The target is the UPF0102 protein IPK71_26990 from Myxococcales bacterium.

Target sequence: MRRRPALGRVAEEAACDYLVARGFSILARNLRLGPLELDIVARDGTGTLAIVEVRSRKKGALVGALASVGPTKRARLLSAARRLLVEAPFSLEGITRVRIDVVVVHVDGASTAVEHFRGAITDDPEP

Starting design, an antibody Fv with chains HC and LC, each numbered straight through from its first residue: VH: EVQLVESGGGLVQPGGSLRLSCAASEITLRNSAMRWVRQAPGKGLEWVSDIYISTVKFYADSVKGRFSISRDNSKNTMYLQMSDLRAEDTAVYYCARILYRDHKLKEVWGQGTTVTVSS VL: DIQMTQSPASLSASVGDRVTISCQASQDIGLFLNWYQHKPGRAPKLLIFDASNLQTGVPSRFSGSGSGTHFTLTISSLQPEDIATYYCLQESGRSWTFGGGTKVEIK

In silico complex, binder last:
Amino acid sequence: MRRRPALGRVAEEAACDYLVARGFSILARNLRLGPLELDIVARDGTGTLAIVEVRSRKKGALVGALASVGPTKRARLLSAARRLLVEAPFSLEGITRVRIDVVVVHVDGASTAVEHFRGAITDDPEP
Amino acid sequence: EVQLVESGGGLVQPGGSLRLSCAASEITLRNSAMRWVRQAPGKGLEWVSDIYISTVKFYADSVKGRFSISRDNSKNTMYLQMSDLRAEDTAVYYCARILYRDHKLKEVWGQGTTVTVSS
Amino acid sequence: DIQMTQSPASLSASVGDRVTISCQASQDIGLFLNWYQHKPGRAPKLLIFDASNLQTGVPSRFSGSGSGTHFTLTISSLQPEDIATYYCLQESGRSWTFGGGTKVEIK
Repeated sequence: MRRRPALGRVAEEAACDYLVARGFSILARNLRLGPLELDIVARDGTGTLAIVEVRSRKKGALVGALASVGPTKRARLLSAARRLLVEAPFSLEGITRVRIDVVVVHVDGASTAVEHFRGAITDDPEP
Repeated sequence: EVQLVESGGGLVQPGGSLRLSCAASEITLRNSAMRWVRQAPGKGLEWVSDIYISTVKFYADSVKGRFSISRDNSKNTMYLQMSDLRAEDTAVYYCARILYRDHKLKEVWGQGTTVTVSS
Repeated sequence: DIQMTQSPASLSASVGDRVTISCQASQDIGLFLNWYQHKPGRAPKLLIFDASNLQTGVPSRFSGSGSGTHFTLTISSLQPEDIATYYCLQESGRSWTFGGGTKVEIK
């Protein structure tokens, strides 16, 4: 007997569908790296490895959710990016940069809308 | 068995340059995570630089813009190119390889090479 | 940069004593903290990773604990071969920072 998807599971599925439609290849979901779990890891055709933090919001929730990612969460995501480059369970061939994105999924009943914030959490290596 | 060997240290005048090498035996450095750590006389350990994949590199603020980390996979060797050297760069420099594998962290370290910046 | 404050700077203890070394981070680093042992003329040696995981080949008298901003390394029964300087290393954010070190000596 299967349980109905939680709000977070619905949002993650919508995020993956959105990314695939935009030409990303999904490399991993819910990937554990030591003390961290990454929602989605994907790559595009330009050599970017994207770590995608998925957030869900109900209709009526407002602006500022992206700004609420504080220094602690930012530091943990950056450390997870370094850990991913050491422990990746997939090939990193052709990857030239790592980026941390936020995808916000707005859930209104059965419908979803997706916003994609490319590089929303950045502390990139020197260009 | 597995060893990293640093070389290229020496005496250099302020403003000068040196290239440190970290050569590996019995392991491949291709696409490995590699690190430089230094210790100045009478001081503690200081992280200097990491390289993960050939284009993903990190530097401590104290060396950014002056030091460049690189790897030559055909020679199984990592490098630290040091430019505009200063007295505070005087230290023993250690290289390391970082490997996470199944609930284990394996670090392989070199014995160190000494850089002295003095007029 | 994340500052790591390590205490004490030095200590002396007798063989068999319980020794505790602490490390404070200037911000929450989760569990991203390692402990190293460093003896003069030798490479640094990893003892503990991710705050509490004992590295292969390290004696069980060593243990680590803590999360967030406060961490400890404990040697349950100090041995003569444990004379060394001990360092914490934070592995959070884009740059990594060692603590100032704790020199451990035998009385």

Every structure and every verdict on binding below comes from computation, and none of it has been tested in the lab.

### HC aspartate 50 to glycine

This first variant makes one swap in CDR-H2, aspartate 50 to glycine, and it is predicted to be strongly deleterious. In the starting design, HC Asp50 only grazes the target's Arg82, on a helix. With Gly50 the model can't settle on a binding pose, so there are no new contacts to read. A likely reason is the lost negative charge beside a positively charged arginine, though the modelled contact is slight to begin with. The working design stays as it was.

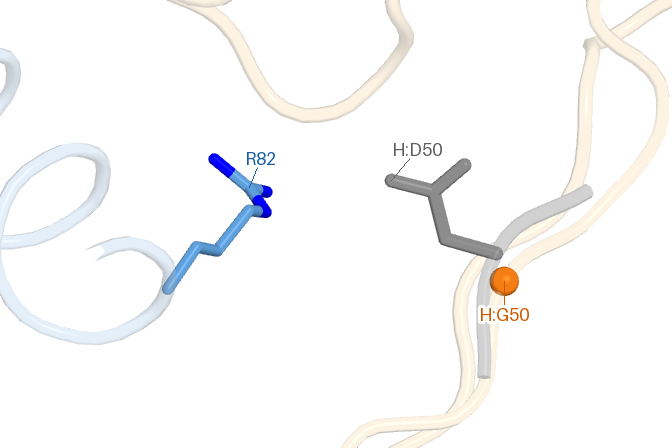
Close-up of HC aspartate 50 to glycine near the target's Arg82, with the old side chain in gray, the new one in orange and the target in blue. Dashes in these pictures mark polar contacts in a single prediction; the description keeps to bonds found in a majority of the models.

### HC phenylalanine 58 to leucine

Also in CDR-H2, this variant swaps phenylalanine 58 to leucine. The prediction is deleterious, by a plain margin. HC Phe58 lies against the target's Arg82 and Pro125, and with Leu58 the pose is no longer reliable. Leucine is greasy too, but smaller and without a ring, so the loss probably reflects the missing aromatic surface. Phe58 stays.

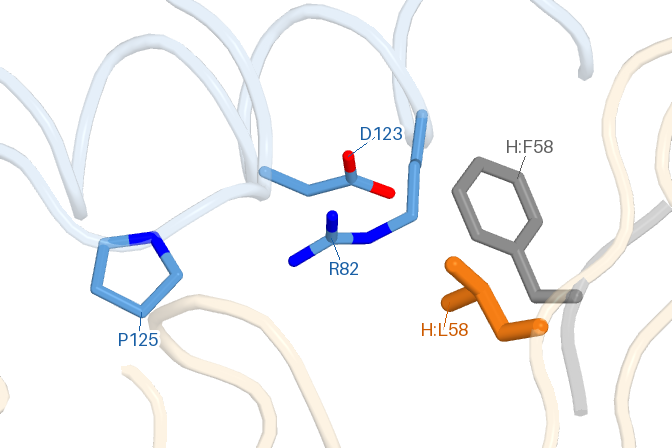
Close-up of HC phenylalanine 58 to leucine, with the target's Arg82, Asp123 and Pro125 drawn.

### LC phenylalanine 32 to threonine, serine 92 to leucine, arginine 94 to glutamate

Three light-chain swaps arrive together: phenylalanine 32 to threonine in CDR-L1, then serine 92 to leucine and arginine 94 to glutamate in CDR-L3. The set is predicted to be strongly beneficial and becomes the working design.

On paper it gives up a lot. LC Phe32 covers the target's Pro35, Leu36, Ser79 and Arg83, while Thr32 makes only slight contact with Pro35. LC Arg94 has a salt bridge to the target's Asp123 and a backbone hydrogen bond to Arg82; Glu94 has neither and rests on Leu78 instead. In return, Leu92 covers Ala75 and Arg76, where Ser92 made only light contact. Elsewhere, HC Arg30 gains a salt bridge with the target's Glu93, LC Asp50 reaches Pro35, and the backbone of LC Glu91 bonds to Arg82. Leu92's added greasy surface may help, but nothing here separates the three swaps.

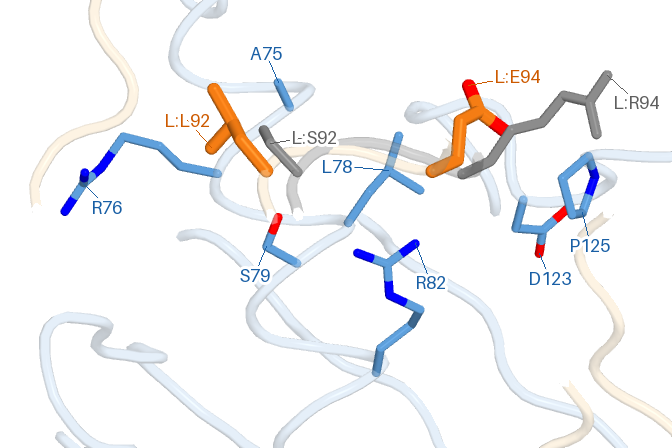
Close-up of LC serine 92 to leucine and arginine 94 to glutamate, with target residues including Ala75, Arg76, Leu78 and Asp123 drawn.

### HC tyrosine 52 to isoleucine

Here the swap is tyrosine 52 to isoleucine in CDR-H2, and it is predicted to be deleterious. HC Tyr52 lies across the target's Arg82, Leu85 and Val86; Ile52 keeps only Leu85. The HC Arg30 salt bridge with Glu93 and the LC Glu91 backbone bond to Arg82 disappear too. Isoleucine is greasy but has no flat ring, which probably explains the thinner coverage. The working design keeps Tyr52.

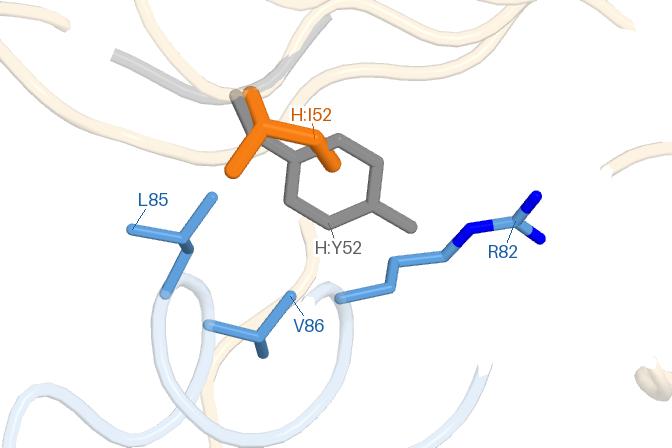
Close-up of HC tyrosine 52 to isoleucine, with the target's Arg82, Leu85 and Val86 drawn.

### LC glycine 93 to threonine

In CDR-L3, glycine 93 becomes threonine. This one is predicted to be beneficial, and it is carried forward.

The local contacts don't say why. LC Gly93 has backbone hydrogen bonds to the target's Ala75, Ser79 and Arg82, whereas Thr93 just brushes Arg82. The gains lie elsewhere, and mostly on Arg82: a salt bridge from HC Asp50, a hydrogen bond from HC Tyr52 and a backbone bond from LC Glu94, against the loss of the one from LC Glu91. The benefit may come through those neighbors rather than from threonine itself.

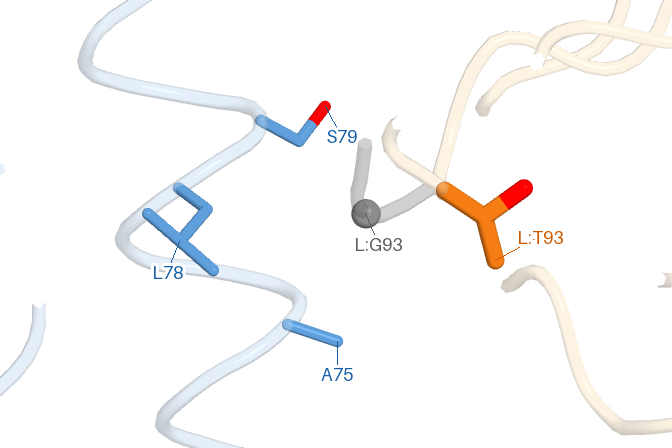
Close-up of LC glycine 93 to threonine, with the target's Ala75, Leu78 and Ser79 drawn.

### HC threonine 55 to serine

Threonine 55 to serine, in CDR-H2, removes a single methyl group, yet the variant is predicted to be deleterious. The side chain of HC Thr55 hydrogen-bonds to the backbone of the target's Thr96. Ser55 holds no lasting contact, and neighboring HC Ile53 lets go of Thr96 as well. Since serine also has a hydroxyl, the hydroxyl alone seems not to be enough; the methyl may help hold it in place. Thr55 stays in the working design.

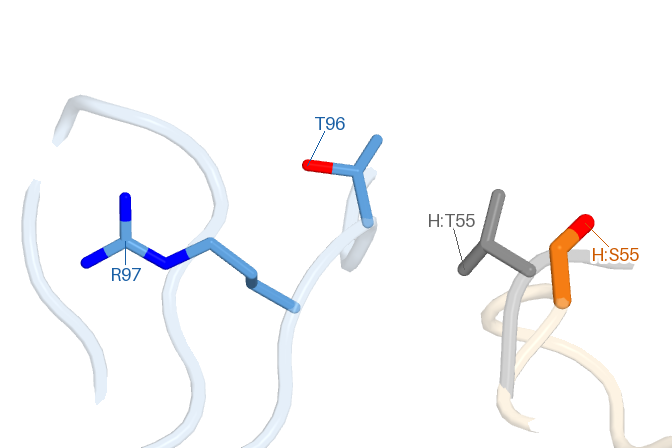
Close-up of HC threonine 55 to serine, with the target's Thr96 and Arg97 drawn.

### HC tyrosine 52 to glutamine

Back at HC position 52, this variant swaps tyrosine to glutamine, with a strongly deleterious prediction. Tyr52 now both hydrogen-bonds to the target's Arg82 and covers Arg82, Leu85 and Val86. With Gln52 the model finds no dependable pose. Glutamine is polar but has no ring, so polarity alone probably can't stand in for tyrosine. The swap is dropped.

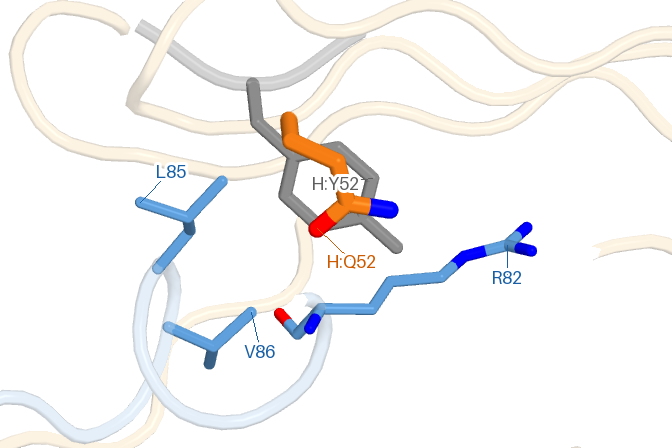
Close-up of HC tyrosine 52 to glutamine, laid onto the earlier design's pose, with the target's Arg82, Leu85 and Val86 drawn.

### HC isoleucine 53 to tyrosine

Next door, isoleucine 53 becomes tyrosine, and the prediction is strongly deleterious. HC Ile53 sits on the target's Ile95 and Thr96, in a loop. Tyr53 leaves both and lands on Leu85 and Leu92. The new side chain does find greasy partners, so the trouble is probably its bulk, too much for the spot Ile53 fills. The working design keeps the isoleucine.

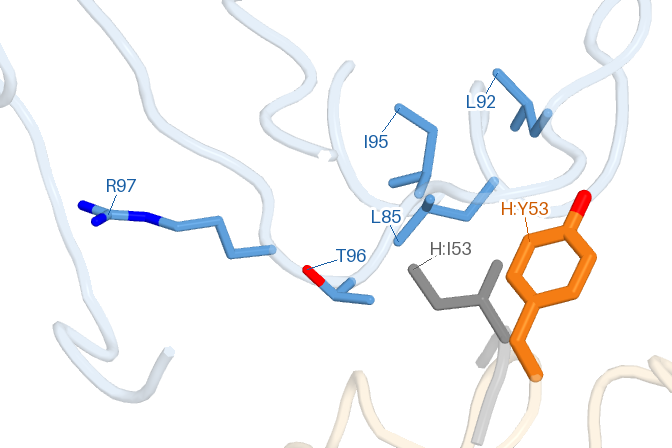
Close-up of HC isoleucine 53 to tyrosine, with target residues Leu85, Leu92, Ile95, Thr96 and Arg97 drawn.

### HC aspartate 50 to lysine

This variant turns aspartate 50 into lysine, reversing the charge, and is predicted to be strongly deleterious. In the working design, HC Asp50 forms a salt bridge with the target's Arg82. Lys50 leaves the model without a trustworthy pose. Two positive charges facing each other should repel, which fits the result and agrees with the earlier glycine swap. Asp50 remains.

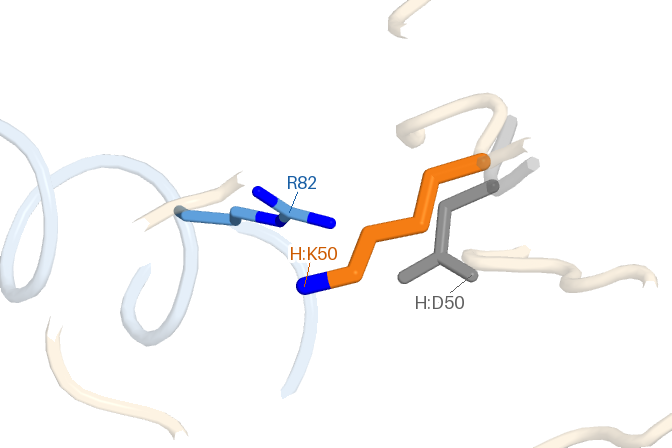
Close-up of HC aspartate 50 to lysine, laid onto the earlier design's pose, with the target's Arg82 drawn.

### HC tyrosine 52 to phenylalanine, HC leucine 105 to aspartate, LC glutamate 94 to threonine

Three swaps are made at once: HC tyrosine 52 to phenylalanine, HC leucine 105 to aspartate in CDR-H3, and LC glutamate 94 to threonine. Together they are predicted to be strongly deleterious, and the working design doesn't change.

Before the swaps, HC Tyr52 bonds to and covers the target's Arg82, HC Leu105 lightly touches Val86 and Glu87, and LC Glu94 has a backbone bond to Arg82. Afterward no pose is reliable. Phe52 lacks the hydroxyl, and Asp105 puts a negative charge near Glu87; either could hurt, but the blame can't be divided.

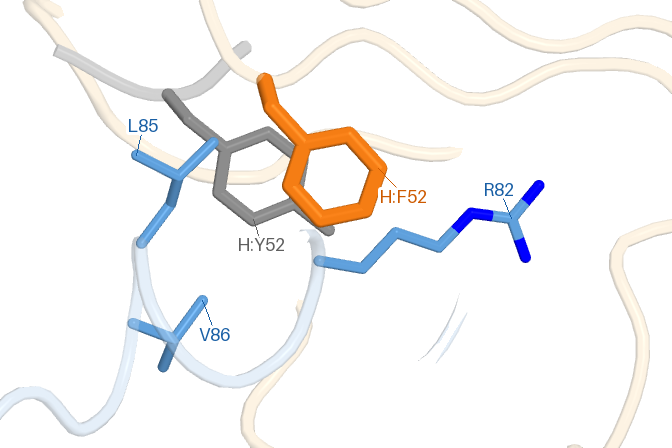
Close-up of HC tyrosine 52 to phenylalanine, with the target's Arg82, Leu85 and Val86 drawn.

### HC valine 56 to phenylalanine

Valine 56 to phenylalanine, in CDR-H2, is predicted to be beneficial, and the working design takes it on. HC Val56 touches only the target's Leu85, while Phe56 spans Ala81, Leu85 and Val98. The larger greasy side chain probably covers more of a greasy patch. Nearby, HC Ile53 trades Ile95 for Arg97, HC Ile98 reaches Val86 and HC Leu105 reaches Arg83, while LC Leu92 loses Ala75.

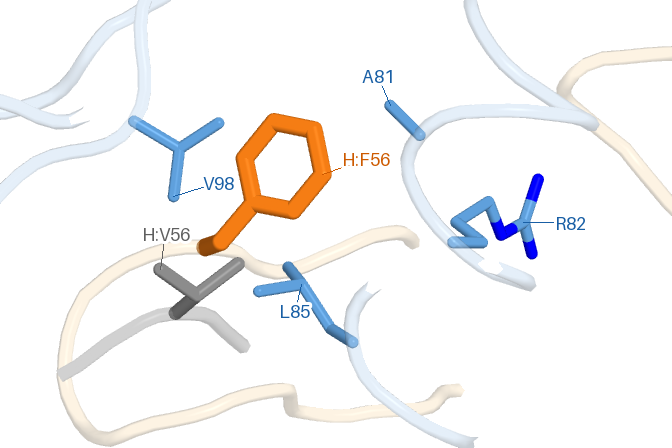
Close-up of HC valine 56 to phenylalanine, with the target's Ala81, Arg82, Leu85 and Val98 drawn.

### LC threonine 93 to glycine

This swap takes LC threonine 93 back to glycine, now alongside HC Phe56. It too is predicted to be beneficial, so glycine returns to the working design. Thr93 only skims the target's Ala75 and Arg82; Gly93 restores backbone hydrogen bonds to Ala75, Ser79 and Arg82, and LC Leu92 settles on Ala75 again. As both directions are favored in turn, the better residue here seems to depend on the rest of the design.

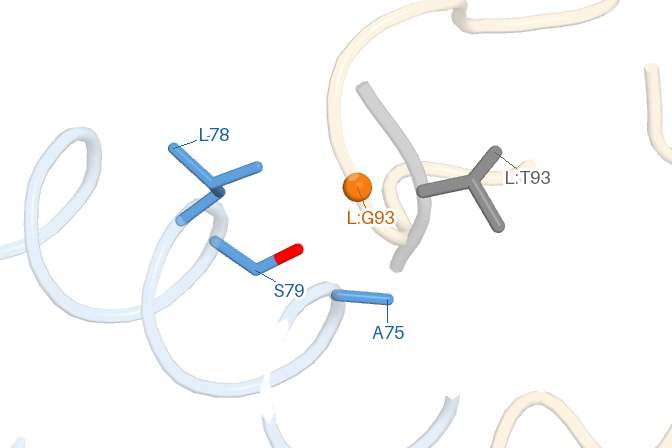
Close-up of LC threonine 93 to glycine, with the target's Ala75, Leu78 and Ser79 drawn.

### HC tyrosine 52 to histidine, LC threonine 32 to proline, LC leucine 92 to phenylalanine

This variant combines HC tyrosine 52 to histidine, LC threonine 32 to proline and LC leucine 92 to phenylalanine. The prediction is strongly deleterious, and none is kept. HC Tyr52 was holding the target's Arg82 and Leu85, LC Thr32 was on Leu36, and LC Leu92 was on Ala75 and Arg76. The new pose can't be trusted, so the contacts don't show which swap does the harm. Histidine's smaller ring may be part of it.

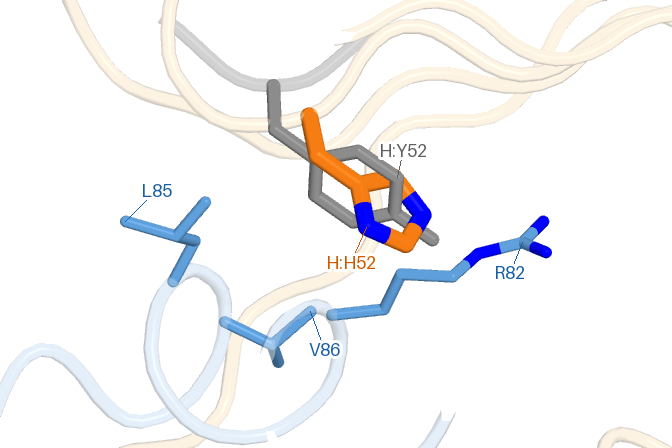
Close-up of HC tyrosine 52 to histidine, laid onto the earlier design's pose, with the target's Arg82, Leu85 and Val86 drawn.

### HC phenylalanine 58 to leucine, in the newer design

The same phenylalanine 58 to leucine swap is tried again on the changed background, and this time it is predicted to be strongly deleterious. HC Phe58 now covers the target's Leu78 and Arg82; Leu58 keeps only Arg82. The HC Asp50 salt bridge with Arg82 goes as well, and HC Phe56 slips off Ala81. Some contacts appear, including LC Glu94 with Arg74, but they don't make up for it. Leucine's smaller, ringless side chain again looks like the likely cause.

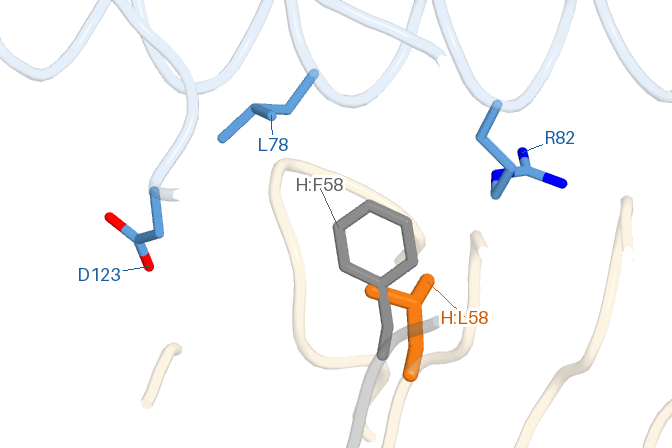
Close-up of HC phenylalanine 58 to leucine, with the target's Leu78, Arg82 and Asp123 drawn.

### HC alanine 33 to tryptophan

In CDR-H1, alanine 33 becomes tryptophan, and the variant is predicted to be strongly deleterious. HC Ala33 makes only faint contact with the target's Val86, and with Trp33 no pose holds up. Tryptophan is far larger, so crowding is the probable reason. The working design keeps Ala33.

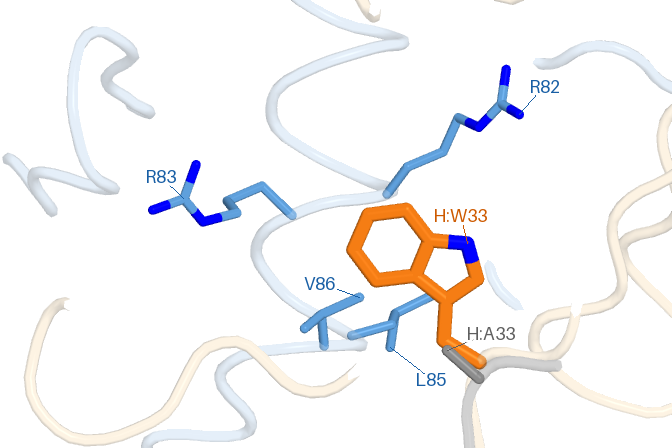
Close-up of HC alanine 33 to tryptophan, laid onto the earlier design's pose, with the target's Arg82, Arg83, Leu85 and Val86 drawn.

### The best design and what this target wants

The best design overall is the one carrying HC Phe56 with LC Thr32, Leu92, Glu94 and the original Gly93. It is predicted to be strongly beneficial relative to the start.

Final design: VH: EVQLVESGGGLVQPGGSLRLSCAASEITLRNSAMRWVRQAPGKGLEWVSDIYISTFKFYADSVKGRFSISRDNSKNTMYLQMSDLRAEDTAVYYCARILYRDHKLKEVWGQGTTVTVSS VL: DIQMTQSPASLSASVGDRVTISCQASQDIGLTLNWYQHKPGRAPKLLIFDASNLQTGVPSRFSGSGSGTHFTLTISSLQPEDIATYYCLQELGESWTFGGGTKVEIK

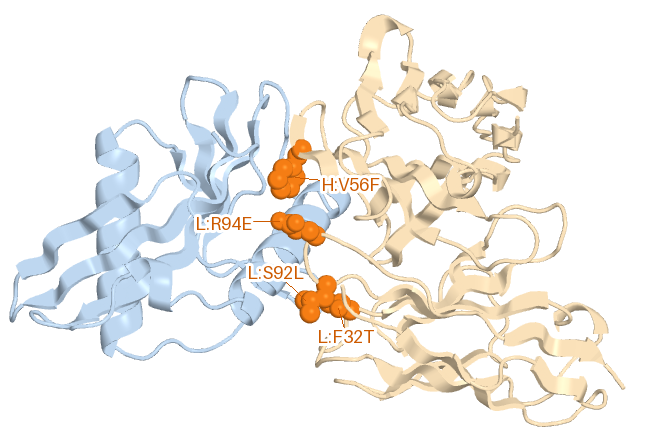
The whole final complex, with the target in pale blue, the binder in pale orange and the side chains that differ from the start as orange spheres.

The predictions favor a binder centered on the target's Arg82 helix, with CDR-H2 doing much of the work. HC position 50 wants a negative charge facing Arg82; neutral glycine and positive lysine both fare badly. Position 52 wants tyrosine, for its ring and its hydrogen bond together: isoleucine and glutamine fail alone, while phenylalanine and histidine fail only in mixed company, so the case against those two is weaker. Position 58 wants phenylalanine over leucine on both backgrounds tried.

Position 56 rewards a large greasy side chain over Ala81, Leu85 and Val98. Position 53 favors compact isoleucine over tyrosine, and position 55 favors threonine over serine beside Thr96. Bulk at position 33 is best avoided.

The light chain's lessons are softer. Thr32, Leu92 and Glu94 are favored as a set, and their separate worth is unknown; Glu94 even sits near the target's Asp123, a like charge. At position 93, glycine suits the final design, but threonine helped an earlier one, so it pays to retest a position after its surroundings change.